The target is the energy transducer TonB from the Acinetobacter calcoaceticus/baumannii complex.

Target sequence: MGPPLTIVEAEKYKQQYQKKIFKIWDVPPSSIGMSASVKVFLSDSGEIEQIIFLDKEDPKFKSSIEKAIWRASPFVLPSNPEVRKQVRKFNIKFVAK

Starting antibody Fv, with heavy and light chains each numbered sequentially: VH: EVQLVESGGGLVQPGGSLRLSCAASGFTFSDYRMHWVRQAPGKGLEWVAYINPEEGVASYADSVKGRFTISADTSKNTAYLQMNSLRAEDTAVYYCARDNAGYGGQGPIAYWGQGTLVTVSS VL: DIQMTQSPSSLSASVGDRVTITCRASQSVLDELAWYQQKPGKAPKLLIYSATNLQSGVPSRFSGSRSGTDFTLTISSLQPEDFATYYCQQYLRAPLTFGQGTKVEIK

In silico complex, binder last:
Amino acid sequence: MGPPLTIVEAEKYKQQYQKKIFKIWDVPPSSIGMSASVKVFLSDSGEIEQIIFLDKEDPKFKSSIEKAIWRASPFVLPSNPEVRKQVRKFNIKFVAK
Amino acid sequence: EVQLVESGGGLVQPGGSLRLSCAASGFTFSDYRMHWVRQAPGKGLEWVAYINPEEGVASYADSVKGRFTISADTSKNTAYLQMNSLRAEDTAVYYCARDNAGYGGQGPIAYWGQGTLVTVSS
Amino acid sequence: DIQMTQSPSSLSASVGDRVTITCRASQSVLDELAWYQQKPGKAPKLLIYSATNLQSGVPSRFSGSRSGTDFTLTISSLQPEDFATYYCQQYLRAPLTFGQGTKVEIK
């Protein structure tokens, strides 16, 4: 039994959001080897409501991530209400390589 | 070289409509947000709208929401501004401009056209 | 919306002077702030992005700095071609907003 279709669709949107953010992310050279886990909250229009870093991060590394997320906004939300609710909160792990 | 050429400005009566065009060349059009920025005579700069040509996602200043529509035709490398229900306060030089961030992201505006004048007068 | 308050609205200076223009954001914009130069009858020209980074082809006498939500454009030694109006702009989030401008006049 596969996961529900709404979960599969929501994961597609979240993967698109992550891809967009990573394309835009300008990784500071001083941050190579660092990683951060981040939670992003979106409004009903796909605008950023909140960005939460789960751990303390180097200020330059943190700022680069915040900029990438803001520069990628707004995010396109699906029309299905169940899928919309799921994608308005998503997690990203950033790894500076 | 990046080039942006606006056209379609002119004189129009209040309540009228006008469509501006911005022909772009010298870059991959779908990779960059396109902006419209206006400047009323003797006044400062006011951001009007942008579009992400790849996603079709647009955003507008409150002063033009519901009246103006930004669009893009990637097959023609052209952005448009459809202006409806025009008012005297919409009188300005309208600049087409390209965002510099790439990947449809938001960045500074490095490339500007020469502008096209829109005059809204009875 | 994020308001950008620019000061002064105008200034007069002599060639060779150090000129400072300030811009305050009503809330945090991180370092997502640009400075533009505009001469009469011309489109704006990007000078500074990311608060402190000099755009390619811009003379090194232009510099930008940031302290929190306060941003500064400095021209270290004013030249005749620097007579223009200068605008700051935040590009963190829409609506993108400009300061009201600072007109720099040569004495």

Every structure and binding effect described here is computed, not measured.

Round one tries light L92I/R93Q, replacing two residues that rest against TonB's W70. Predicted affinity falls sharply from the starting design, the current lead. No reliable pose emerges, so disturbed packing around that tryptophan is only a guess.

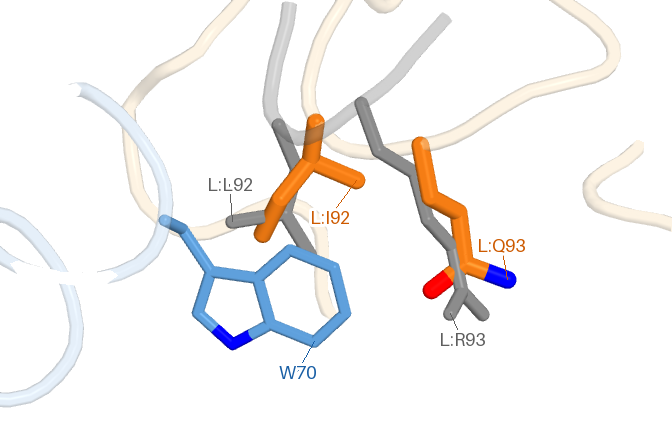
Light L92I/R93Q beside target W70, with old side chains gray, new ones orange and target residues blue. Here and below, any dashes link polar atoms that lie close in one sampled model; the text counts only contacts that most of the models share.

Round two is heavy Q106W. The glutamine lies against target R71, and their backbones share a hydrogen bond. The computed verdict: strongly destabilizing for binding. The variant has no dependable pose; perhaps tryptophan is too bulky here.

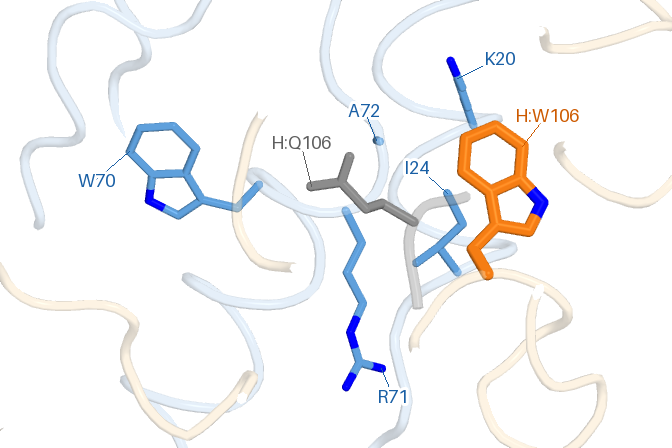
Heavy Q106W laid onto the earlier pose, near target W70, R71 and A72.

Round three pairs heavy E55W with light R93I. The glutamate forms a salt bridge with target K20, and the arginine touches target W70. The predicted outcome for engagement is a large loss. The pose is uncertain, and either lost side chain could be responsible.

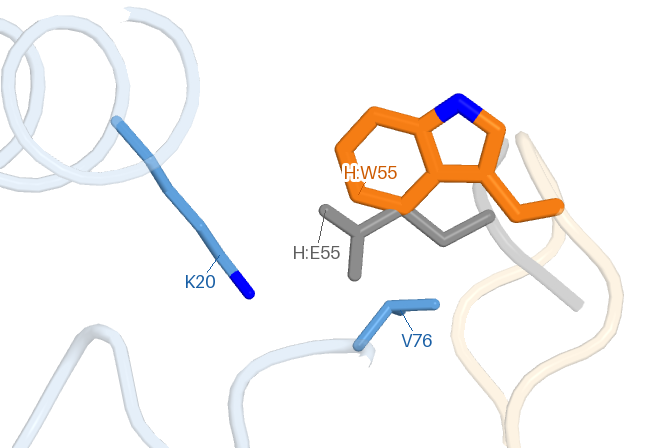
Heavy E55W laid onto the earlier pose, near target K20 and V76.

Round four combines heavy Y103D and light S50W. The tyrosine leans on target K23, while the serine grazes target R71. Following these changes, the modelled complex shows badly impaired binding. With no trustworthy pose, contacts cannot explain why.

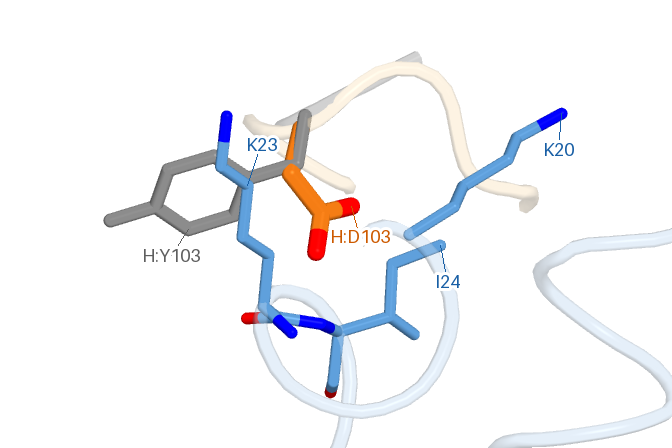
Heavy Y103D laid onto the earlier pose, near target K20, K23 and I24.

Round five is heavy Y50K/E55Y. The tyrosine skims target S73 and P74, and the glutamate pairs with target K20. Predicted affinity drops steeply. The pose is unresolved, but removing an acid and adding a base plausibly suits this lysine-bearing surface poorly.

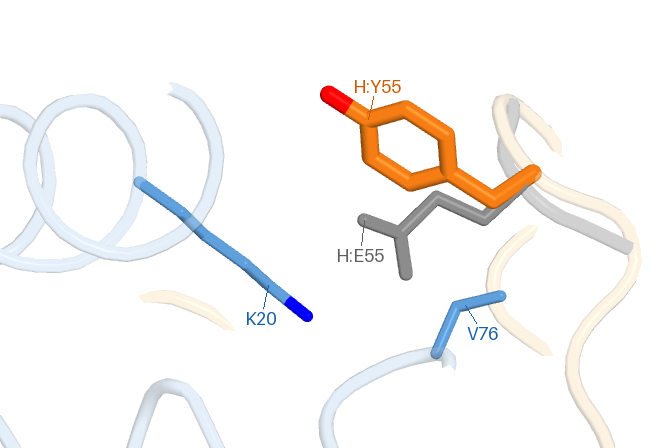
Heavy E55Y laid onto the earlier pose, near target K20 and V76.

Round six joins heavy Q106W to light L92M, at positions touching target R71 and W70 respectively. The computed verdict: highly destabilizing for binding. No clear pose appears, and the tryptophan, damaging by itself earlier, is the likelier cause.

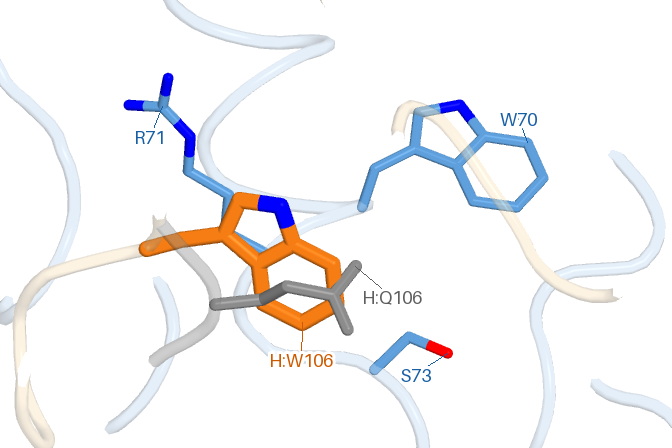
Heavy Q106W with target W70, R71 and S73.

Round seven tries heavy Y103N/G105A. The tyrosine sits against target K23, and the glycine only brushes target I24 and R71. The predicted outcome for engagement is a large improvement, making this the current lead. Asparagine keeps the lysine contact, while alanine settles against both of glycine's neighbors. Its methyl group may fill a small gap, though neither change is tested alone.

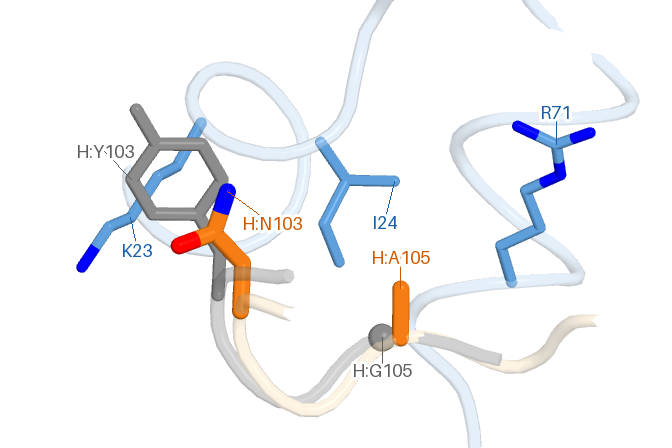
Heavy Y103N/G105A with target K23, I24 and R71.

Round eight is heavy R33Y/E55V. The arginine hydrogen-bonds to the backbone of target R71 and S73, despite sitting near the like charge of target K20. The glutamate bridges to that lysine and touches target V76. Following the swap, the modelled complex shows much weaker binding. Of those contacts, tyrosine keeps only the bond to target S73, and valine only the packing on V76. Heavy Q106 also stops packing against target R71. New polar contacts elsewhere apparently cannot cover these losses.

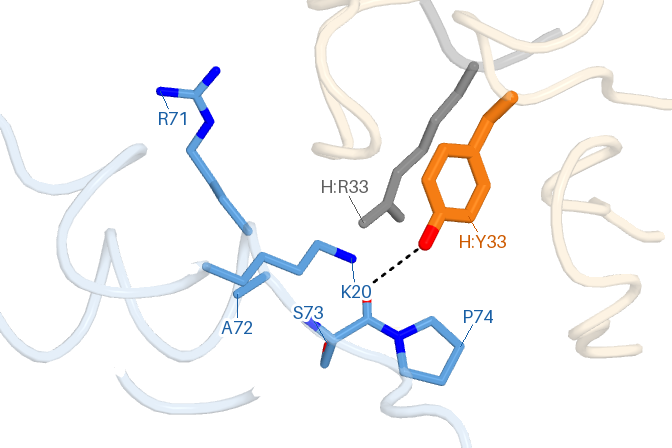
Heavy R33Y with target K20, R71 and S73.

Round nine makes heavy N52M, where asparagine just reaches target K20. Predicted affinity holds about level, and the current lead stays. Methionine meets target P74 while heavy Q106 loses its packing against target R71, possibly an even trade.

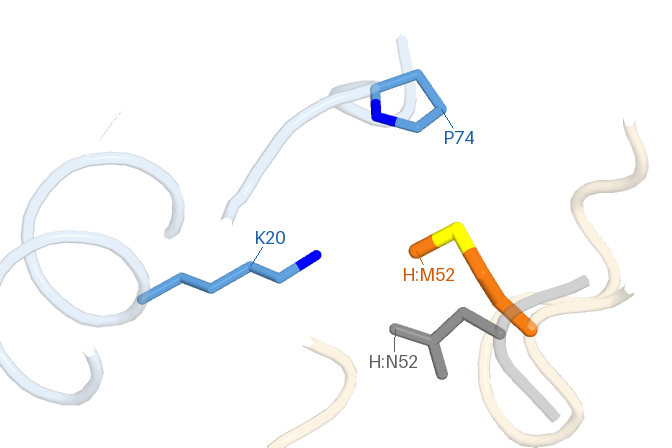
Heavy N52M with target K20 and P74.

Round ten tests light L92D, replacing the leucine against target W70. The computed verdict: severely destabilizing for binding. There is no reliable pose, but a charged carboxylate is probably a poor substitute for a hydrophobic side chain beside an indole ring.

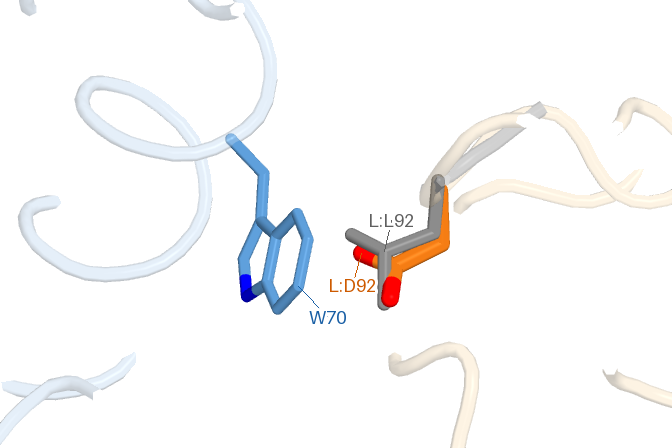
Light L92D laid onto the earlier pose, beside target W70.

Round eleven is heavy R33P/N103S. The arginine bonds to TonB's backbone, and the asparagine touches target K23. The predicted outcome for engagement is a major loss. No convincing pose forms. Proline cannot donate arginine's hydrogen bonds and may distort the loop, though the serine could contribute too.

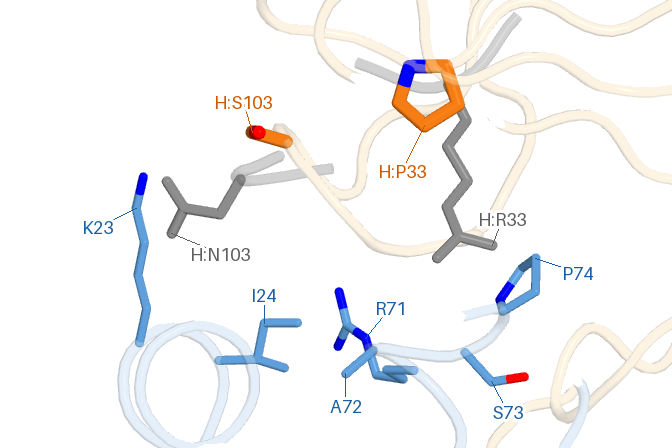
Heavy R33P/N103S with target K23, R71 and S73.

Round twelve tries heavy A101G, at an alanine with no steady hold on TonB. Following this change, the modelled complex shows improved binding, and the variant becomes the current lead. The glycine's backbone hydrogen-bonds to target R71. Dropping the methyl may give the loop the freedom to reach it.

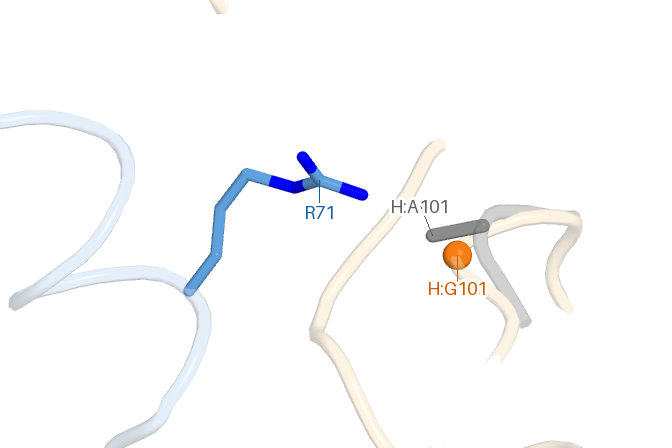
Heavy A101G with target R71.

Round thirteen combines heavy A58L and light R93Y. The alanine has no consistent target contact, while the arginine lies against target W70. Predicted affinity worsens greatly. Leucine finds no steady partner, tyrosine still meets the tryptophan, and light E32 gains a salt bridge to target K67, so the contacts leave the drop unexplained.

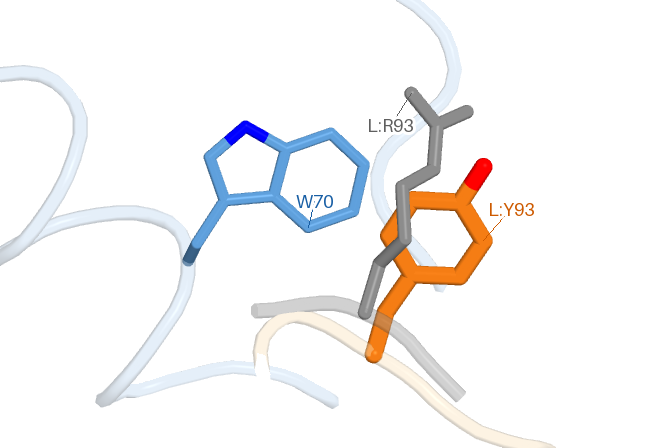
Light R93Y with target W70.

Round fourteen pairs heavy A105S with light L92F. The alanine nestles against target I24 and R71, the leucine against target W70. The computed verdict: stabilizing for binding, so both changes join the current lead. Each new residue keeps those partners, and light E32 gains a salt bridge to target R71. Meanwhile, heavy G101 and Q106 lose their backbone bonds to that arginine, and light L30 leaves target E66. The salt bridge or the broader aromatic surface may outweigh those losses.

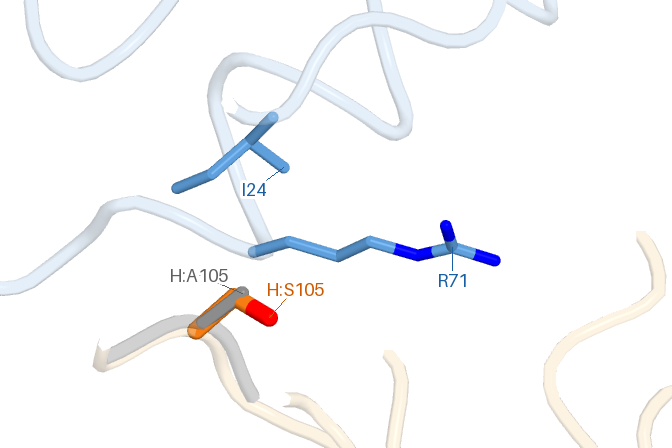
Heavy A105S with target I24 and R71.

Round fifteen tries heavy R33F with light F92Y. The arginine bonds to the backbone of target R71 and S73, and the phenylalanine touches target W70. The predicted outcome for engagement is a steep loss. Light Y92 keeps the packing and adds a hydrogen bond to the tryptophan, but heavy F33 merely grazes target S73 and P74. Heavy Y50 and S105 also lose packing against target P74 and R71 respectively. The arginine's missing bonds are the likeliest cause.

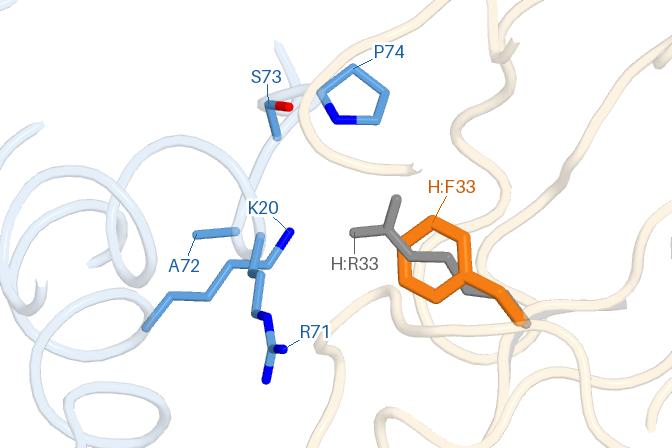
Heavy R33F with target R71, S73 and P74.

Round sixteen is heavy Y50M/A58T. The tyrosine rests on target P74, and the alanine lightly touches target E47 and P74. Following these changes, the modelled complex shows roughly unchanged binding, and the current lead stays. Methionine keeps the proline contact, threonine brushes it, and heavy S59 loses a hydrogen bond to target E47. The aromatic ring seems dispensable.

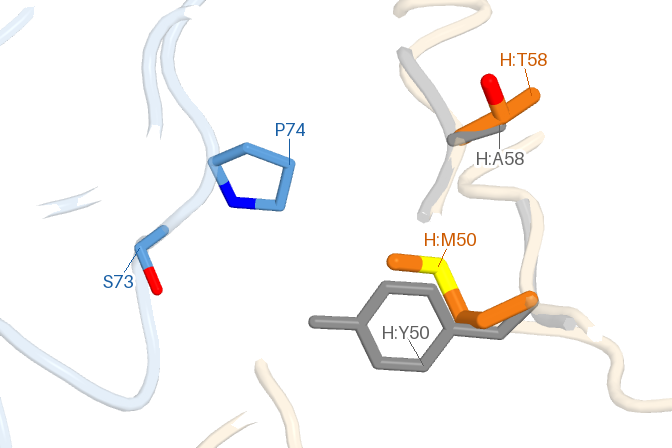
Heavy Y50M/A58T with target S73 and P74.

Round seventeen combines heavy Y50M and light F92M, replacing rings that lie against target P74 and W70 respectively. Predicted affinity improves, giving a new current lead. Heavy M50 hardly reaches the proline, light M92 stays on the tryptophan, and light L30 regains target E66. Flexible methionine may let the light chain seat better, though the credit belongs to the pair.

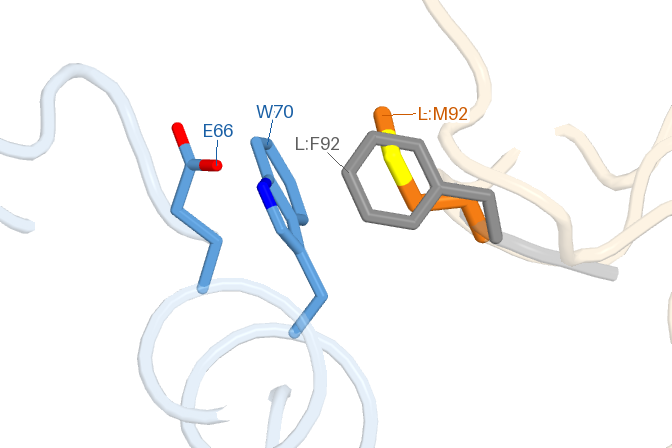
Light F92M with target E66 and W70.

Round eighteen tries heavy E55Q with light L30N. The glutamate touches target K20 and V76 and forms a salt bridge with the lysine; the leucine lies along target E66 and K67. The computed verdict: strongly destabilizing for binding. The pose is uncertain, so the cause could be lost charge, lost hydrophobic packing or both.

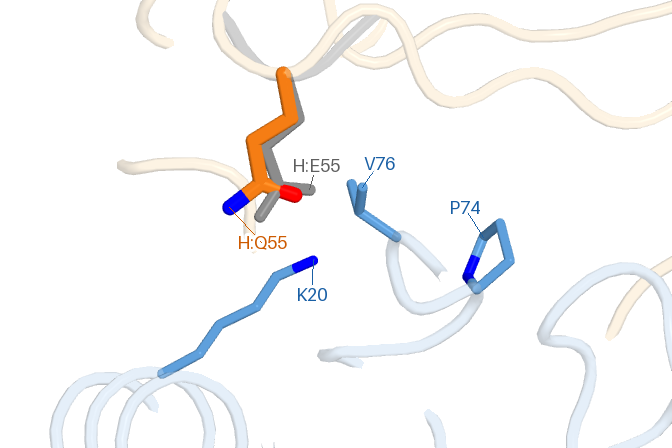
Heavy E55Q laid onto the earlier pose, near target K20, P74 and V76.

The best design comes from round seventeen and carries heavy Y50M/A101G/Y103N/G105S with light L92M. Its predicted binding is far better than the starting design's, and its interface is modelled with confidence.

Final sequence: VH: EVQLVESGGGLVQPGGSLRLSCAASGFTFSDYRMHWVRQAPGKGLEWVAMINPEEGVASYADSVKGRFTISADTSKNTAYLQMNSLRAEDTAVYYCARDNGGNGSQGPIAYWGQGTLVTVSS VL: DIQMTQSPSSLSASVGDRVTITCRASQSVLDELAWYQQKPGKAPKLLIYSATNLQSGVPSRFSGSRSGTDFTLTISSLQPEDFATYYCQQYMRAPLTFGQGTKVEIK

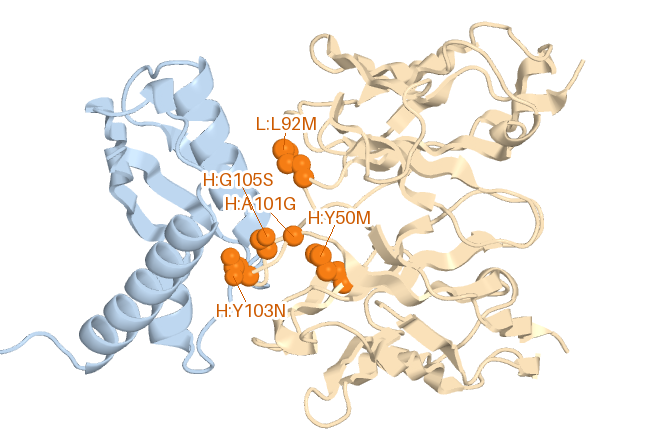
The final complex, with TonB pale blue, the binder pale orange and side chains that differ from the start as orange spheres.

Against TonB, the predictions favor keeping heavy R33 to hydrogen-bond with the backbone of target R71 and S73, and heavy E55 to pair with target K20. Every variant replacing either fares far worse, although each carries a second change. Light D31 and E32, never varied, supply acids for target K67 and R71. Heavy V57 covers target P74 and V76, and light L30 lies along target E66 and K67.

In the heavy-chain loop facing target K23, I24 and R71, the predictions favor compact residues: glycine at 101, asparagine at 103, and alanine or serine at 105, with glutamine retained at 106. Around target W70, they favor a hydrophobic side chain such as methionine or phenylalanine at light 92, beside the original light R93. They argue against tryptophan at heavy 106, aspartate at light 92, and trading the charged anchors for aromatic or other neutral side chains.